# Minibinder mutants against bacteriophage T4 Gp32

The target was the bacteriophage T4 Gp32 single-stranded DNA-binding domain-containing protein.

Target sequence: MALKFAQLEGKAKKSSINQFQYQDGDNVVRMVGDILPRYVYWVKGENAKNIPMECLSFNRSTETFDNKEKDHIKDYYPDMKCGWSYAIQCIDPKDGQVKVLNLKKKLLEQIMLAAEDLGDPTDPETGWDVHFKRVKTGPMAFNVEYQLQVLRCKTRALTEEEKGKIEDLKSMDEVLPRPSADAQKELLDRIRAGSSDAPAEVEAEFKTENEGEW

Starting minibinder sequence: NFDEKLLKMQVYQMYGRLRRLIKRYVRRLKKKGGKEKKIKKLKKLREKIEDRYEEVVIKKRGLPFDEKAFKKLFQLLKKTDKKIKEIMKSKN

The predicted pose of the binder on its target:
């Protein structure tokens, strides 16, 4: 579990999340584990486009807004809107590593529709590799579409090597810990001061591509 | 609709993961020996989620979606995940 050692040693403070990087054109992932929905504010960083920050009133356990923890973001950005974000772990076939996949909603919708016929893509025995294209539709970074390639998404059992890599797979709550109110405030203070030293964990959660992820 | 499909996916995926996790931990504890109390606790958790999943998902196949029952099952699965971690982290 070499990836596990490196990530755990730095996770609490300055760890970098091993995030799947979307490619133009063909992409393939094998999704594993659980999907994690999160409710996030989009905060504009100094030299980054948007830094999403999890809404602290959202209770991941109940998936309701019953947490009483103070949400500092309203003190800085009283009119800020929230949106849903979806994350799941995956095996990247290019290097065999387990990575965090930040699912685009439009792609997730296609995956869930295909699962009605193909079954649960994350099942180690009966799941399937998710094949999709990322296609630029215009000159702007947000001009992208994601197209599930259903005919390529064939049922495949994980290899014994792949099963070994997910043997101690953590929950998404452990991989993407919910930040404390203090950690949120610290990040907001750094952004206000003009620093782009956002914790790598926060930035990585919302960058699935270097430029075009929104 | 999206919310219904997402909740179903969350339940199916977490149920599958927890069953595999318990199977793996029971196997490891059997290899160590002397861990019968932990093994019994894990097997009880597995039985509980299997019984509830049977009632909510398997026996209700083909019937209209029961959102309330799925949400309760999801909460049970999340609570079970926490209990598994507590059992494995208890002082050895």
């Amino acid at each position: 579990m070499a990836l596990k050692f490196a990530q755990l040693e730095g996770k609490a403070k300055k760890s970098s999340i091993n995030q799947f990087q979307y490619q133009d054109g063909d992409n393939v992932v094998r999704m594993v584990g659980d999907i994690l929905p999160r409710y996030v504010y989009w905060v504009k960083g100094e030299n980054a486009k948007n830094i999403p920050m999890e809404c602290l009133s959202f209770n991941r356990s109940t998936e309701t807004f019953d947490n009483k923890e103070k949400d500092h973001i309203k003190d800085y950005y009283p009119d800020m809107k929230c949106g849903w974000s979806y994350a799941i772990q995956c095996i990247d076939p290019k290097d065999g590593q387990v990575k965090v996949l930040n699912l685009k909603k439009k792609l997730l919708e296609q995956i869930m529709l295909a699962a009605e016929d193909l079954g649960d893509p994350t099942d180690p025995e009966t799941g399937w590799d998710v094949h999709f294209k990322r296609v630029k539709t215009g000159p702007m970074a947000f001009n992208v579409e994601y197209q599930l390639q259903v005919l390529r998404c064939k049922t495949r059992a994980l290899t014994e090597e792949e099963k070994g890599k997910i043997e101690d797979l953590k929950s998404m709550d452990e991989v993407l810990p919910r930040p404390s109110a203090d950690a949120q405030k610290e990040l907001l203070d750094r952004i206000r001061a003009g620093s782009s030293d956002a914790p790598a964990e926060v930035e990585a959660e919302f960058k699935t591509e270097n430029e075009g992820e929104w | 609709n999206f919310d219904e499909k997402l909740l179903k996916m969350q339940v199916y995926q977490m149920y599958g993961r927890l069953r595999r996790l318990i199977k793996r931990y029971v196997r490891r504890l059997k290899k160590k020996g002397g861990k019968e109390k932990k093994i019994k606790k894990l097997k009880k958790l597995r039985e509980k989620i299997e019984d509830r999943y049977e009632e909510v998902v398997i026996k209700k196949r083909g019937l209209p979606f029961d959102e309330k029952a799925f949400k309760k099952l999801f909460q049970l699965l999340k609570k079970t995940d926490k209990k598994i971690k507590e059992i494995m982290k208890s002082k050895n």

All structures and binding outcomes here came from computational prediction, and none was measured experimentally.

## 1. Phenylalanine 2 to glutamate

Changing phenylalanine 2 to glutamate in the binder's first helix gave a mutant predicted to bind far worse than the starting design, which remained the reference. Phe2 had nestled against the target's Tyr86, Lys105, Leu108, Glu109 and Met112, whereas the mutant could not be placed reliably. A carboxylate was probably a poor match for this largely nonpolar surface, particularly near Glu109.

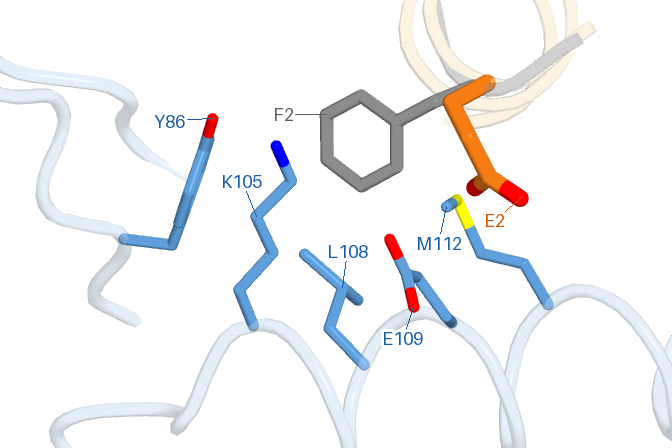
Phenylalanine 2 to glutamate, overlaid on the reference pose, with the old side chain gray, the new one orange and target Tyr86, Leu108, Glu109 and Met112 blue. These views use one predicted model apiece and draw its polar contacts as dashes; the text goes by what most predictions agree on, which may be fewer bonds.

## 2. Lysine 78 to glutamate

Lysine 78 to glutamate, in the binder's third helix, was strongly disfavored by the calculation and dropped. Lys78 had donated a hydrogen bond to the backbone of target Arg60 and rested against Ser61. No dependable complex emerged for the mutant, plausibly because glutamate cannot donate that bond and brought negative charge near target Glu63.

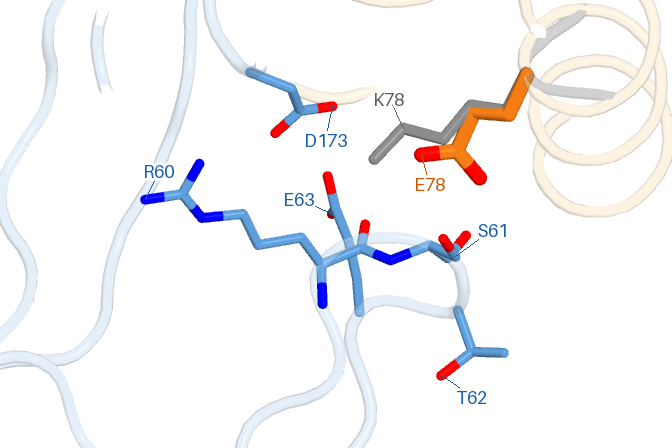
Lysine 78 to glutamate, overlaid on the reference pose beside target Arg60, Ser61 and Glu63.

## 3. Glutamine 13 to threonine

With glutamine 13 changed to threonine in the first helix, the binder was predicted to bind far better, and this mutant became the reference. Gln13 had touched target Thr122 and hydrogen-bonded to the backbone of Ile35, while Thr13 kept only the Thr122 contact. Elsewhere, binder Leu6 traded target Ile35 for Met112, and binder Arg27 gained a salt bridge to target Glu167. The shorter side chain may have let the helix settle more comfortably, outweighing the lost hydrogen bond.

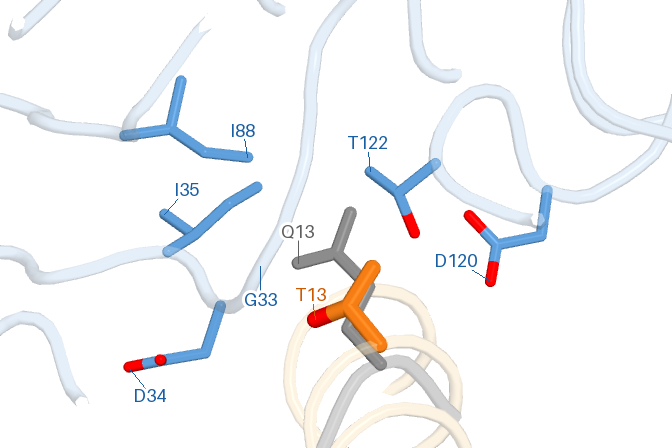
Glutamine 13 to threonine, with target Asp34, Ile35 and Thr122.

## 4. Arginine 17 to methionine

Arginine 17 to methionine left predicted binding about the same, so the reference kept arginine. On the first helix, Arg17 had formed a salt bridge with target Asp34 and touched Ser171. Met17 lay against target Gly33, Asp34 and Ser171, suggesting that close packing along these loops could make up for the missing charge pair.

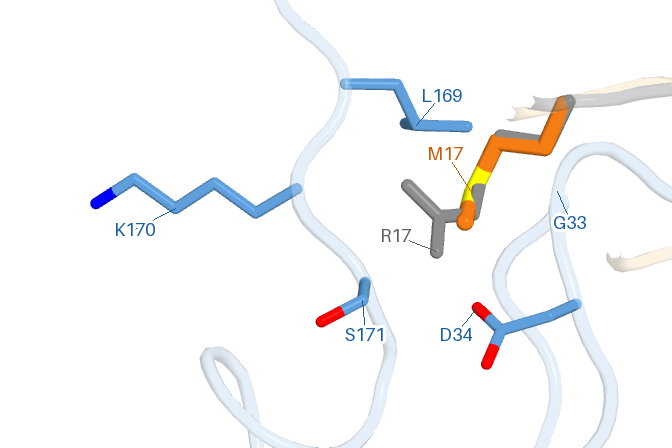
Arginine 17 to methionine, with target Gly33, Asp34 and Ser171.

## 5. Threonine 13 to histidine

The calculation heavily disfavored threonine 13 to histidine, and threonine stayed. Thr13 had sat against target Thr122, but the histidine mutant had no well-defined placement. Together with the glutamine result, this suggested that the space between the target's loops suited a compact side chain better than a long one or a ring.

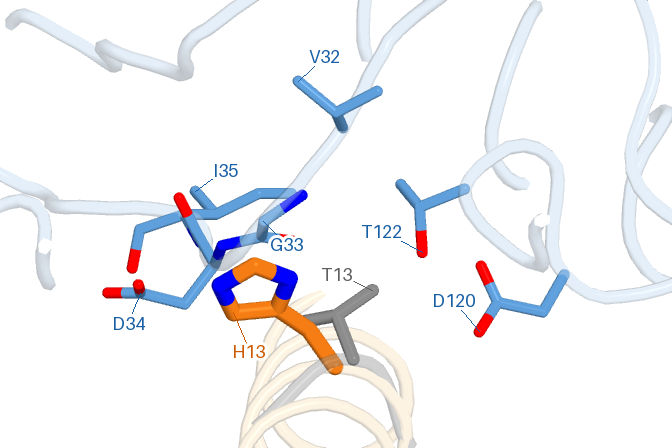
Threonine 13 to histidine, overlaid on the reference pose near target Asp34, Ile35 and Thr122.

## 6. Phenylalanine 2 to aspartate

The phenylalanine 2 to aspartate mutant was predicted to bind much worse and was set aside. The reference's ring had reached from target Tyr86 to the helix bearing Leu108 and Met112, and without it the binding arrangement became uncertain. Aspartate likely shared glutamate's charge mismatch while filling even less space.

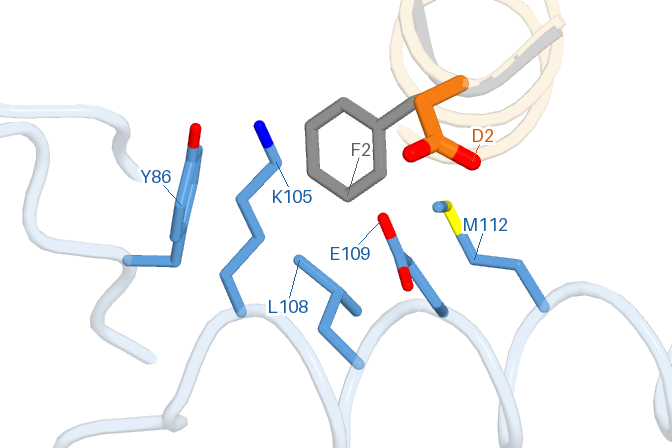
Phenylalanine 2 to aspartate, overlaid on the reference pose among target Tyr86, Leu108, Glu109 and Met112.

## 7. Lysine 5 to phenylalanine

Lysine 5 to phenylalanine, on the first helix, was sharply disfavored and was not carried forward. Lys5 had both leaned on target Met112 and formed a salt bridge with Glu116. The mutant yielded no trustworthy complex. Although a ring could in principle lie against methionine, it could not pair with glutamate, and its rigid bulk may also have fitted poorly.

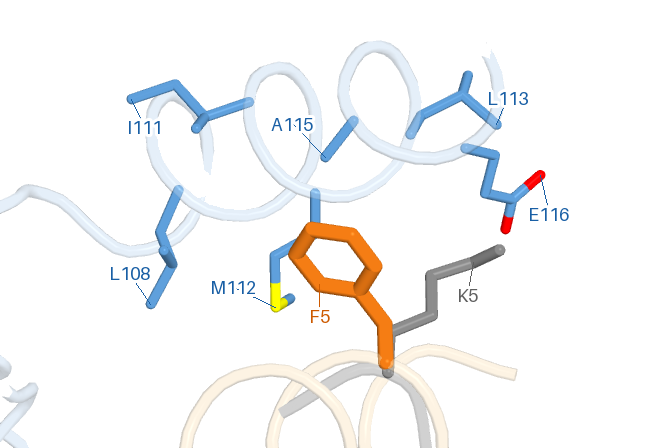
Lysine 5 to phenylalanine, overlaid on the reference pose beside target Met112, Leu113 and Glu116.

## 8. Phenylalanine 2 to serine

After the substitution of phenylalanine 2 to serine, the binder was predicted to bind far worse, and the reference stood. Ser2 only grazed target Glu109 and Met112, giving up Tyr86, Lys105 and Leu108. A new contact between binder Lys5 and target Leu113 did not compensate. Because serine is neutral, the result implied that losing the ring was costly even without an added negative charge.

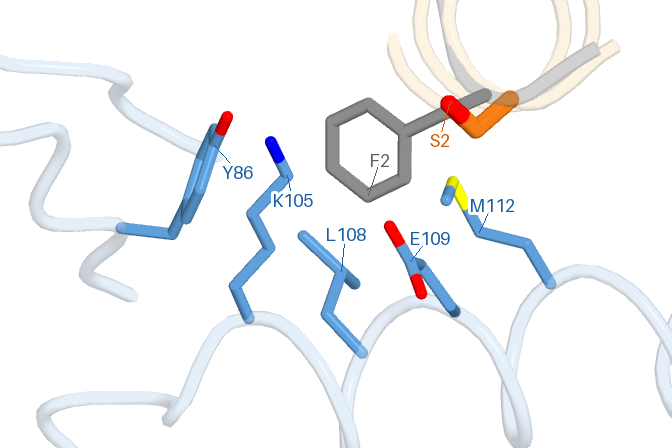
Phenylalanine 2 to serine, with target Tyr86, Lys105, Leu108, Glu109 and Met112.

## 9. Phenylalanine 2 to isoleucine

Phenylalanine 2 to isoleucine was strongly disfavored by the calculation, leaving the reference unchanged. Ile2 still met target Glu109 and Met112 but no longer reached Tyr86, Lys105 or Leu108. Hydrophobic character alone seemed insufficient, as the branched side chain lacked the length and flat face of the ring.

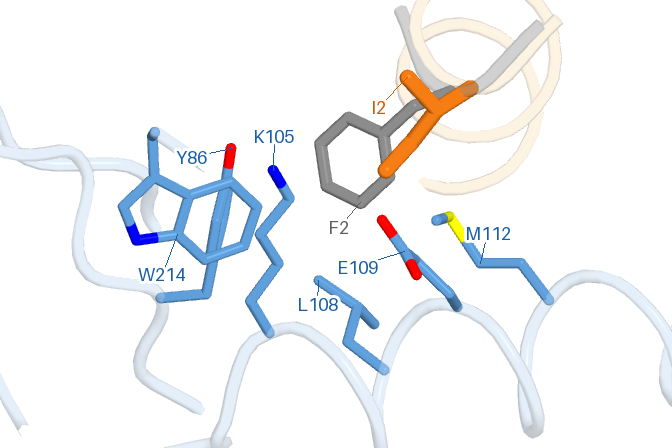
Phenylalanine 2 to isoleucine, with target Tyr86, Leu108, Glu109 and Met112.

## 10. Arginine 24 to phenylalanine

Changing arginine 24 to phenylalanine, late in the first helix, gave a mutant predicted to bind better, which became the reference with Thr13 retained. Arg24 had touched target Glu167 and hydrogen-bonded to its backbone, whereas Phe24 lay across both Glu167 and Asp168. Binder Thr13 gained contact with target Asp34, and binder Arg17 now met target Leu169 and hydrogen-bonded to its backbone. Meanwhile, binder Arg28 lost its salt bridges to target Glu167 and Asp168. A closer fit along this loop was apparently worth more than those charge pairs, which water tends to weaken at a protein's surface.

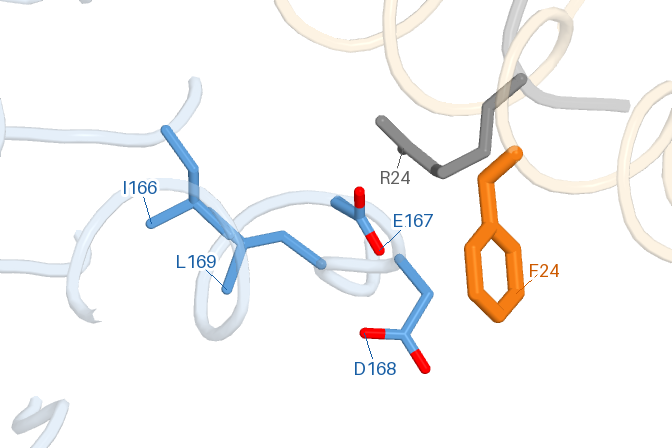
Arginine 24 to phenylalanine, with target Ile166, Glu167, Asp168 and Leu169.

## 11. Phenylalanine 2 to aspartate, with Phe24

Repeated on the new reference, phenylalanine 2 to aspartate was heavily disfavored and discarded. Phe2 had still occupied the patch around target Tyr86 and Met112, and the mutant's position on the target was again unresolved. The gain from Phe24, far along the helix, evidently could not offset an acid here.

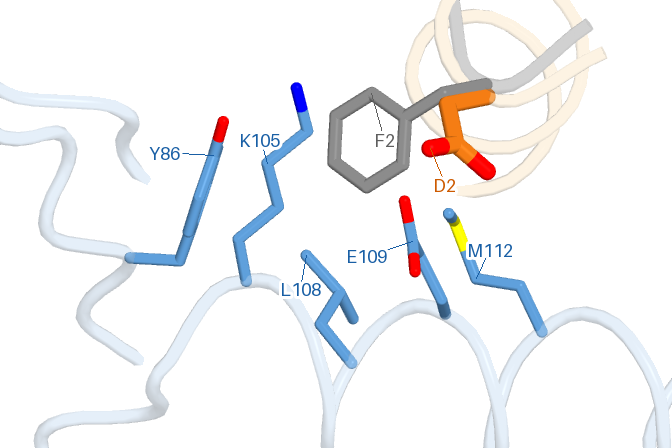
Phenylalanine 2 to aspartate, overlaid on the reference pose near target Tyr86, Lys105 and Met112.

## 12. Phenylalanine 2 to serine, with Phe24

On the same background, the phenylalanine 2 to serine mutant was predicted to bind far worse and was not kept. Unlike the earlier serine mutant, it could not be positioned with any certainty. The ring's contacts with target Tyr86, Leu108 and their neighbors therefore appeared to remain central.

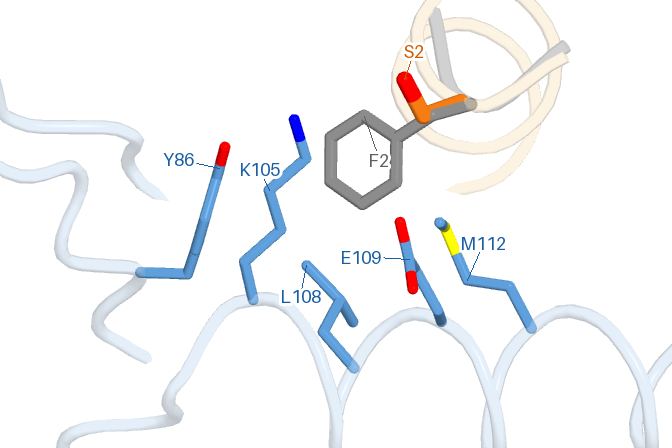
Phenylalanine 2 to serine, overlaid on the reference pose near target Tyr86, Leu108 and Met112.

## 13. Arginine 27 to lysine

The calculation was essentially indifferent to arginine 27 to lysine, and arginine was retained. Both side chains reached from the binder's first helix to form a salt bridge with target Glu167. The positive charge probably mattered more than the group that carried it.

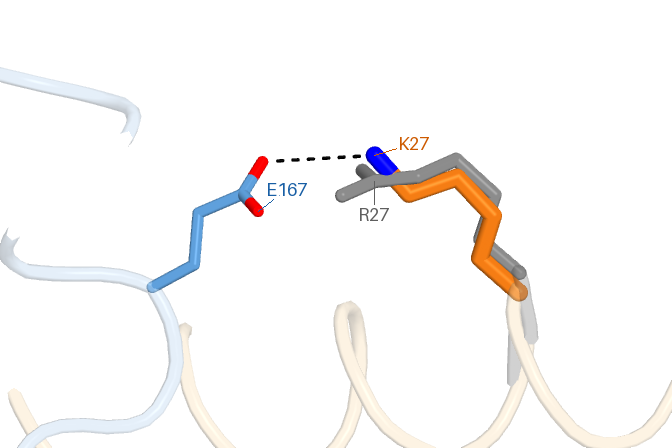
Arginine 27 to lysine, with target Glu167.

## 14. Glutamine 10 to proline

Glutamine 10 to proline produced a mutant predicted to bind much worse, so the reference held. Gln10 had hydrogen-bonded to target Glu63, and no reliable bound structure was obtained with proline. Proline could not supply that bond and, lacking a backbone amide hydrogen, may also have distorted the first helix. This mutant did not separate the two effects.

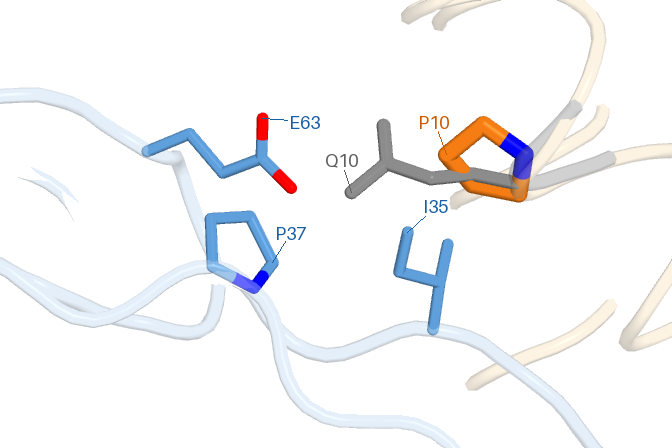
Glutamine 10 to proline, overlaid on the reference pose beside target Ile35, Pro37 and Glu63.

## 15. Lysine 5 to arginine

The lysine 5 to arginine mutant was predicted to bind about as well as the reference, which kept lysine. Arg5 preserved the contact with target Met112 and the salt bridge to Glu116, and also reached Leu113 without evident benefit. Set beside the phenylalanine result, this pointed to a preference for a long, flexible, positive side chain.

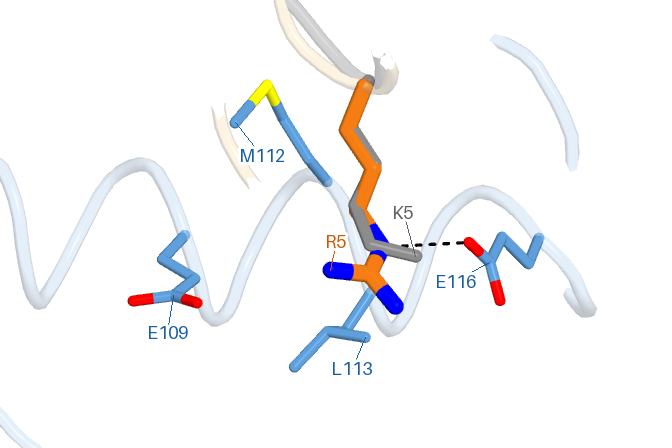
Lysine 5 to arginine, with target Met112, Leu113 and Glu116.

## Final design and target preferences

The best design combined glutamine 13 to threonine with arginine 24 to phenylalanine. It was predicted to bind far better than the start, and its interface was modelled with confidence.

Final sequence: NFDEKLLKMQVYTMYGRLRRLIKFYVRRLKKKGGKEKKIKKLKKLREKIEDRYEEVVIKKRGLPFDEKAFKKLFQLLKKTDKKIKEIMKSKN

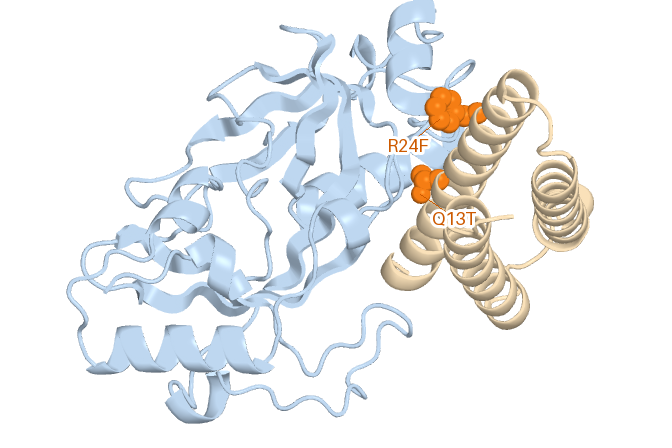
The final complex, with the target pale blue, the binder pale orange and the substituted Thr13 and Phe24 side chains as orange spheres.

The predictions favored an interface carried mainly by the binder's first helix. Near its start they called for the aromatic Phe2 against target Tyr86, Leu108 and Met112, and lysine or arginine at position 5 opposite target Glu116. Binder Leu6 and Met9 added nonpolar contacts with target Ile35 and Met112 but were never varied.

Farther along, the calculation preferred compact threonine at position 13 and phenylalanine over arginine at 24, despite the acidic loop facing it. It accepted arginine or methionine at 17, tested only before Phe24 was introduced, and either arginine or lysine at 27. It also favored keeping the binder's hydrogen-bond donors Gln10, facing target Glu63, and Lys78, facing the backbone of target Arg60 and Ser61.

The choices to avoid, according to these predictions, were acidic or smaller side chains at binder position 2, phenylalanine at 5, proline at 10, bulkier residues at 13 and a reversed charge at 78.